# Antibody Fv design against an HPr family phosphocarrier protein

The target is an HPr family phosphocarrier protein, or possibly one domain of it. Its site combines acidic loops, neighboring strands, part of a helix and the N-terminus.

Target sequence: MLETTAVITLDTIQRVKNFVEVVTKYDEEITIKSHRYEVNAKSIMAIFSLNLLEPINVCLYCDDSSVVKRFVDDMKGFEKI

Starting Fv: VH: EVQLQQSGTVLARPGASVKMSCKASGYTLIDRNIHWVKQRPGQGLEWIGTIDIELDQTSYNQKFKGKAKLTAVTSASTAYMEVSSLTNEDSAVYYCTRRSDDDRIGLAYWGQGTSVTVSS VL: DVLMTQTPLSLPVSLGDQASISCRSSQSLVRPSGNTPLEWYLQKPGQSPKLLIYKVSNRASGVPDRFSGSGSGTDFTLKISRVEAEDLGVYYCFQSRYAPTFGGGTKLEIK

Co-folded model of the target and the binder:
């Protein structure tokens, strides 16, 4: 399965809430990698265990190219300006 | 029905390259990644790499970087693998394979394999 | 790379016997979601591999219920409750939590 990575910033509670709402619509595995940690992107509690003041890597694991394209578009709303 | 039809047996010389094909039918080739697997005579299975054909992205087993090259021609509904600088260690059956439509399930569709023999 | 160690290498059985095949990974295969992408494949003589079990314990479509998978973390088992002649071949475990790797294989053969 190919891993697709997006780099985002979740530096407010509202951005975390919006992000979780987006990723929970996916059936596919989505994780967040930050330094040595890897957590479930669909778990709001797990996200708050990370250092959210820095950019984080969101990883999608999927062989379906149409899902990958949608994921990339959805993550654009969370990229650092 | 989903089918992966692979090219025929290849006899090759050391140092040459071989390019084998995997023709997809029963679905649109670019919709799903194609994986490639190696099996030497009497040996186990070894994952080579994966190609996302629509996005033209590849991921390789480190052992096969520079040895194998994955490509595709969408208009021909065909994925390809080229194995270069052939040695006796490259003599094997090579499979193309695809995951089920549900990514949670495994590699559900397999080609019949391409046998490559490298003779000195 | 994740090493997948299968035991035994060869498993001679009589028809109707129960067979048990072990697969051990060098690190946990559990994703943060709790899912474990551990699969079992059968390669019959002269054929391509065929998916039997996915996510540790789920049978693929068309796989008889005499096949069952179990395990967690790093230790996994495939069981065949009543071996039939059509079950002959080499069984492989496979993980895709990390860069994909197969186990070394277990050959099921009739005594």
């Amino acid at each position: 399965m190919l891993e697709t990575t997006a780099v985002i910033t979740l530096d407010t509670i509202q951005r975390v809430k919006n992000f979780v709402e987006v990723v929970t619509k996916y059936d596919e595995e989505i994780t967040i990698k930050s330094h040595r940690y890897e957590v479930n992107a669909k778990s709001i509690m797990a996200i708050f265990s990370l250092n959210l003041l820095e950019p984080i890597n969101v990883c999608l694991y999927c062989d379906d190219s149409s899902v990958v394209k949608r994921f990339v578009d959805d993550m654009k709303g969370f990229e650092k300006i | 029905e989903v089918q992966l039809q692979q090219s025929g047996t290849v006899l090759a010389r050391p140092g040459a390259s071989v390019k084998m094909s995997c023709k997809a039918s029963g679905y649109t080739l670019i919709d799903r990644n194609i994986h490639w697997v190696k099996q030497r005579p009497g040996q186990g299975l070894e994952w080579i790499g994966t190609i996302d054909i629509e996005l033209d992205q590849t991921s390789y087993n480190q052992k096969f970087k520079g040895k194998a090259k994955l490509t595709a021609v969408t208009s021909a509904s065909t994925a390809y693998m080229e194995v270069s600088s052939l040695t006796n260690e490259d003599s094997a059956v090579y499979y193309c394979t695809r995951r089920s439509d549900d990514d949670r399930i495994g590699l559900a569709y397999w080609g019949q394999g391409t046998s490559v023999t490298v003779s000195s | 790379d994740v090493l997948m160690t299968q035991t035994p290498l060869s498993l001679p059985v009589s028809l109707g016997d129960q067979a048990s095949i072990s697969c051990r990974s060098s690190q946990s295969l559990v994703r943060p979601s709790g899912n474990t992408p551990l699969e079992w494949y059968l390669q019959k003589p002269g054929q391509s591999p065929k998916l039997l079990i996915y996510k540790v314990s789920n049978r693929a479509s068309g796989v008889p219920d005499r096949f069952s998978g179990s395990g967690s973390g790093t230790d996994f088992t495939l069981k065949i409750s009543r071996v039939e002649a059509e079950d002959l071949g080499v069984y492989y475990c496979f993980q895709s939590r990390y860069a994909p790797t197969f186990g070394g294989g277990t050959k099921l053969e009739i005594k």

Numbering is sequential along each chain. Antibody residues are marked heavy or light, and the template is the best design so far. Every structure and binding effect described here is computed rather than measured.

Round 1. Changing light proline 32 to valine is predicted to weaken binding. Valine lies against the same target residues as proline: Thr31, Glu38, Val39 and Asn40. Nearby, target Glu29 gains a salt bridge from light Arg31 but loses its hydrogen bond with light Asn35. The proline ring may help hold this loop in shape.

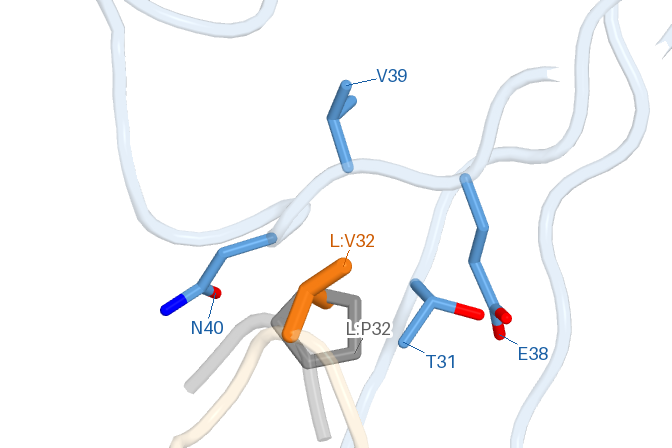
Light proline 32 (gray, old) to valine (orange, new), with target Thr31, Glu38, Val39 and Asn40 (blue). Dashes in these pictures mark polar contacts in a single prediction; a bond that most other predictions lack is treated as absent in the text.

Round 2. With heavy aspartate 52 to glutamate and light proline 32 to arginine, predicted recognition of the target is far poorer than in the template. Heavy Asp52 only grazes target Leu2 and Ser65, while light Pro32 rests on the strands. Either longer side chain could crowd the interface, but the variant yields no reliable pose to check.

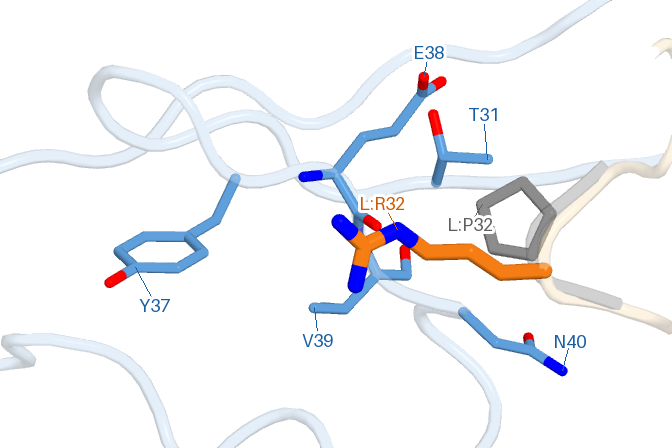
Light proline 32 to arginine, overlaid on the template's pose near target Thr31 and Tyr37 through Asn40.

Round 3. Heavy aspartate 31 to glutamine with heavy threonine 50 to tyrosine: a large predicted impairment. In the template, heavy Asp31 bonds backbone to backbone with target Ser65, and heavy Thr50 touches target Leu2. The variant cannot be placed with confidence. Tyrosine may be too bulky, though neither substitution is tested alone.

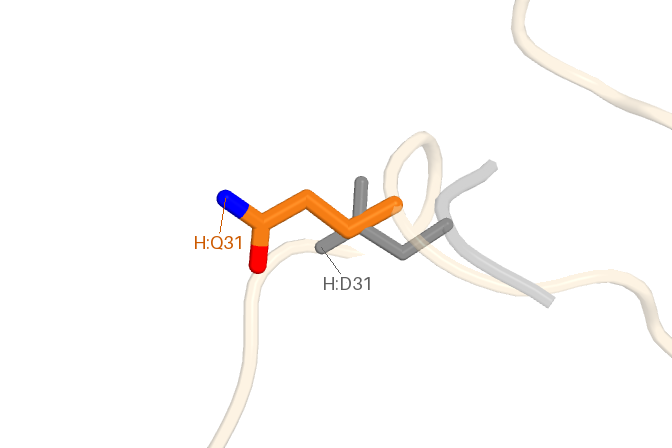
Heavy aspartate 31 to glutamine, with no target residue near enough to draw.

Round 4. Taken together, heavy isoleucine 30 to threonine and heavy aspartate 31 to glycine are expected to give tighter binding than the template. Heavy Thr30 makes a backbone hydrogen bond to target Ser65, which isoleucine hardly reaches, and heavy Gly31 keeps the existing backbone bond. The gain could reflect the added bond, a freer backbone or less negative charge near an acidic site. Both substitutions enter the template.

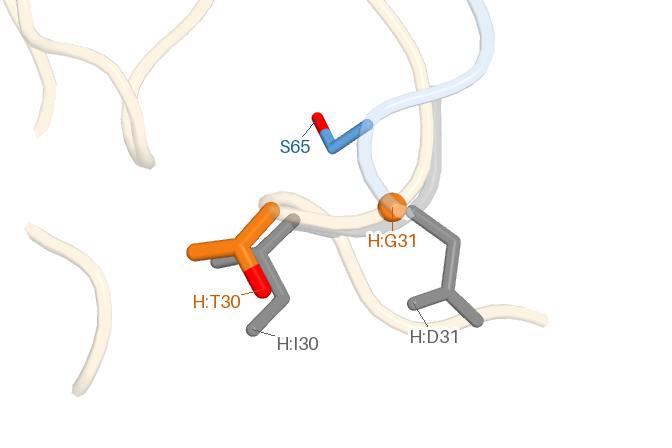
Heavy isoleucine 30 to threonine and aspartate 31 to glycine, beside target Ser65.

Round 5. Changing heavy aspartate 103 to tyrosine greatly weakens predicted binding. Aspartate sits against target Cys62 and Asp63 and hydrogen-bonds to the latter's backbone. Tyrosine instead touches target Met1, Glu28 and Cys62 and bonds to the Tyr61 backbone, while heavy Arg99 loses target Met1. The ring's new contacts apparently do not make up for those it displaces.

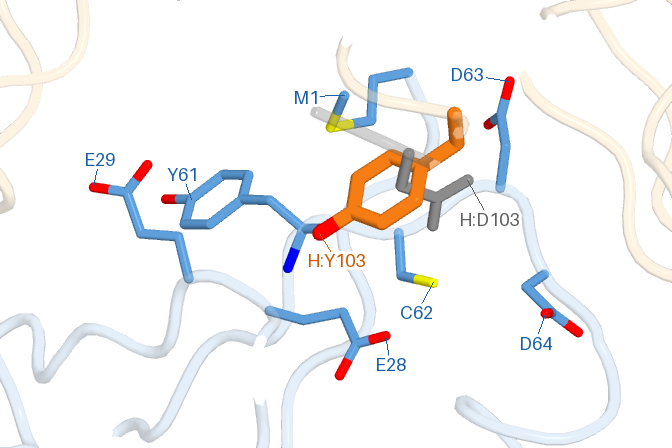
Heavy aspartate 103 to tyrosine, with target Met1, Glu28, Glu29 and Tyr61 through Asp64.

Round 6. With heavy arginine 32 to lysine and light arginine 31 to aspartate, modelled recognition is far poorer than in the template. Heavy Arg32 forms a salt bridge with target Asp64, and light Arg31 lies against target Glu29 and Tyr61. No dependable pose emerges for the variant. Lysine might bridge less well, or aspartate might be repelled by target Glu29.

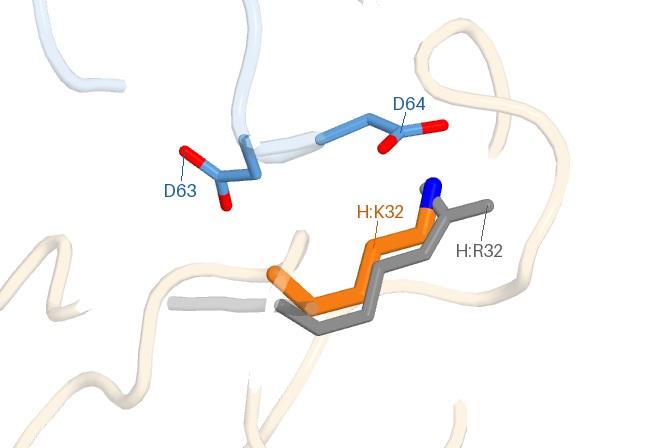
Heavy arginine 32 to lysine, overlaid on the template's pose beside target Asp63 and Asp64.

Round 7. Heavy arginine 32 to glutamine: a large computed impairment. Glutamine touches target Asp63 and Asp64, but being neutral, it cannot keep the salt bridge to Asp64. That ion pair appears important, since a new bridge between heavy Arg99 and target Asp63 does not rescue the design.

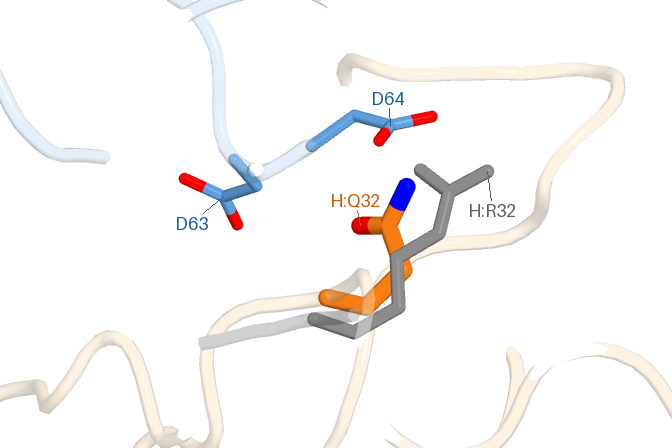
Heavy arginine 32 to glutamine, with target Asp63 and Asp64.

Round 8. Taken alone, light arginine 31 to phenylalanine is expected to make binding tighter than the template's. The ring keeps the contacts with target Glu29 and Tyr61 and adds Thr31, suggesting that a flat, nonpolar face suits this patch. Elsewhere, heavy Arg99 gains a salt bridge to target Asp63, and a backbone bond to target Ser65 passes from heavy Thr30 to heavy Gly31. The substitution is carried forward.

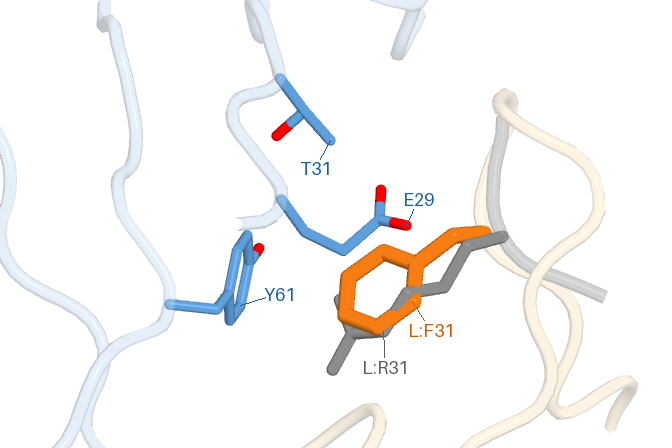
Light arginine 31 to phenylalanine, with target Glu29, Thr31 and Tyr61.

Round 9. Heavy asparagine 33 to proline plus light phenylalanine 31 to leucine sharply weakens predicted binding. Heavy Asn33 holds target Asp63 through both backbone and side-chain hydrogen bonds. Proline, which has no donor, only rests against target Leu2 and Asp63. Leucine keeps target Glu29 but gives up Thr31 and Tyr61. Either loss could account for the result.

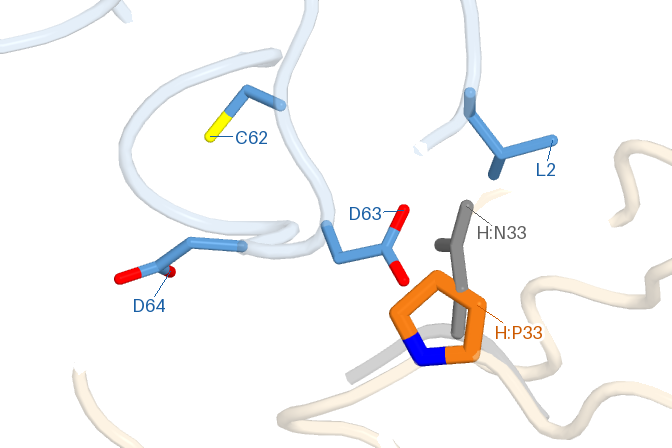
Heavy asparagine 33 to proline, with target Leu2, Cys62, Asp63 and Asp64.

Round 10. In the heavy aspartate 52 to glutamate variant, predicted recognition is far poorer than in the template. Aspartate hydrogen-bonds to target Ser65 in this template, whereas the variant has no trustworthy pose. The charge is unchanged, so the extra methylene probably does not fit. This substitution may also have contributed to the result of round 2.

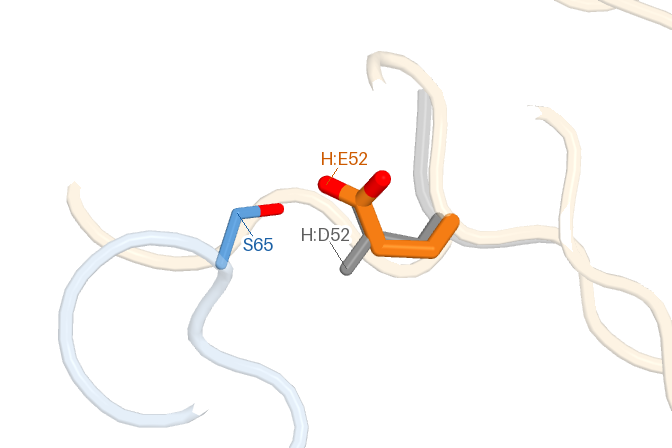
Heavy aspartate 52 to glutamate, overlaid on the template's pose beside target Ser65.

Round 11. Light serine 96 to glutamine: a predicted impairment. Serine only brushes target Met1, while glutamine lies against it, bonds to its backbone and hydrogen-bonds to target Asp63. However, heavy His35 loses its own bond to that aspartate, and heavy Gly31 and Asn33 lose their backbone-to-backbone bonds with the target. The new contacts seem to disturb a more valuable network.

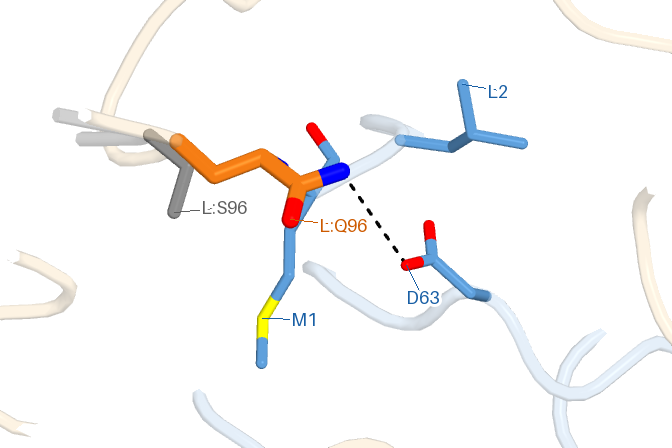
Light serine 96 to glutamine, with target Met1, Leu2 and Asp63.

Round 12. Together, heavy glutamate 54 to aspartate, light proline 37 to alanine and light serine 96 to leucine are expected to make binding much looser than the template's. The pose shifts, and heavy position 54 trades its salt bridge with target Lys69 for a glancing contact with target Leu53. Light Leu96 grazes target Ser49, and light position 37 has no lasting contact before or after. No single substitution can be blamed.

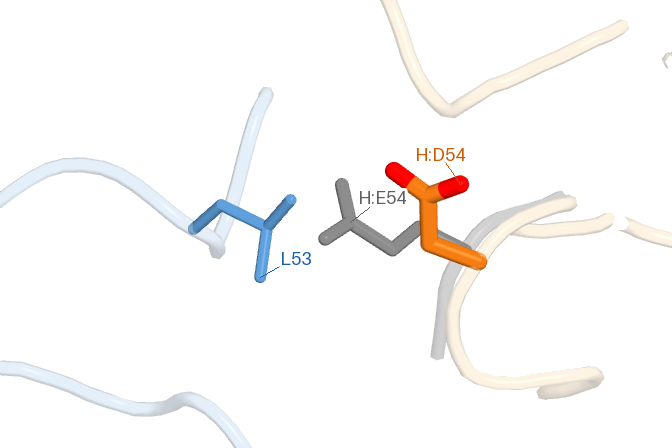
Heavy glutamate 54 to aspartate near target Leu53, with the template overlaid on the variant's pose.

Round 13. Changing heavy aspartate 52 to serine improves predicted binding. Serine gives up the hydrogen bond to target Ser65 and scarcely meets target Leu2. Heavy Thr30 regains its backbone bond to target Ser65 as heavy Gly31 loses one, and heavy Asp103 bonds to the target Asp64 backbone. Read with round 10, this suggests that a small, neutral residue lets its neighbors settle better. Serine joins the template.

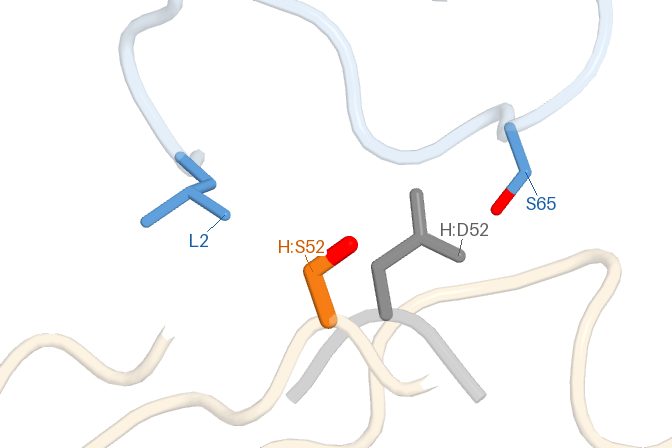
Heavy aspartate 52 to serine, with target Leu2 and Ser65.

Round 14. With heavy serine 59 to arginine, light phenylalanine 31 to tyrosine and light arginine 97 to isoleucine, computed recognition is far poorer than in the template. Heavy Arg59 builds on serine's faint contact with target Leu2 and reaches Glu3. Light Tyr31, however, loses target Thr31, and light Ile97 cannot keep the salt bridge to target Glu38. The missing bridge is a plausible cause, but it is not isolated.

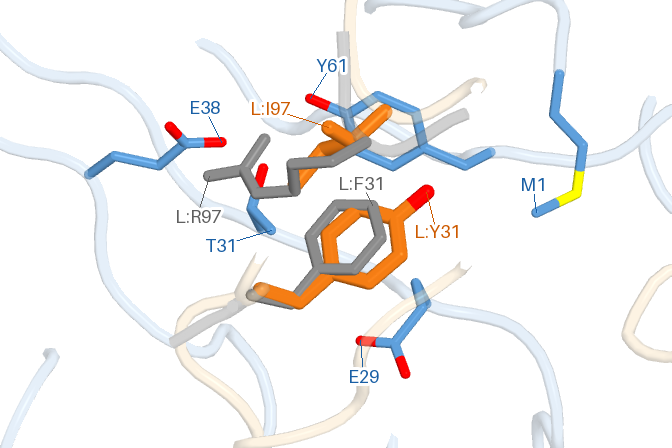
Light phenylalanine 31 to tyrosine and arginine 97 to isoleucine, with target Met1, Glu29, Thr31, Glu38 and Tyr61.

Round 15. Heavy isoleucine 53 to proline, heavy glutamate 54 to aspartate and heavy serine 100 to glycine: a predicted improvement. Heavy Asp54 keeps the salt bridge to target Lys69 and adds a hydrogen bond to target Ser65, so it is tolerated here despite round 12. The other two positions make no persistent target contact and may act through loop shape. Their separate effects are unknown, and all three substitutions are kept.

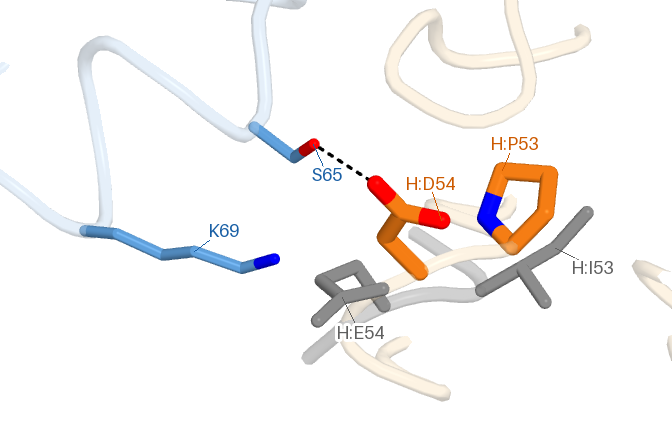
Heavy isoleucine 53 to proline and glutamate 54 to aspartate, with target Ser65 and Lys69.

The round 15 design is the best overall, with a confidently modelled interface and far better predicted binding than the start. It carries heavy Thr30, Gly31, Ser52, Pro53, Asp54 and Gly100, and light Phe31.

Final Fv: VH: EVQLQQSGTVLARPGASVKMSCKASGYTLTGRNIHWVKQRPGQGLEWIGTISPDLDQTSYNQKFKGKAKLTAVTSASTAYMEVSSLTNEDSAVYYCTRRGDDDRIGLAYWGQGTSVTVSS VL: DVLMTQTPLSLPVSLGDQASISCRSSQSLVFPSGNTPLEWYLQKPGQSPKLLIYKVSNRASGVPDRFSGSGSGTDFTLKISRVEAEDLGVYYCFQSRYAPTFGGGTKLEIK

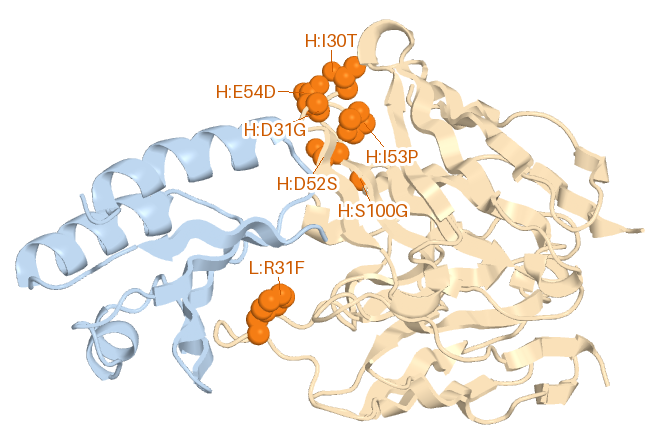
The final complex, with the target pale blue, the Fv pale orange and side chains that differ from the start as orange spheres.

The predictions favor a binder that surrounds target Asp63 and Asp64 with positive charges and hydrogen bonds, supplied by heavy Arg32, Arg99, Asn33 and His35, with heavy Asp103 bonding to the loop's backbone. Near target Ser65 they favor small residues at heavy positions 30, 31 and 52. An acid at heavy 54 pairs with target Lys69, and heavy Leu55 covers target Val68.

On the light chain, they favor Phe31 and Pro32 against the target's strands, polar Ser33 and Asn35 at target Glu29, and Arg97 opposite target Glu38. They disfavor lengthening heavy 52, neutralizing heavy 32, and placing larger side chains at heavy 103 or light 96, where new contacts can cost established hydrogen bonds.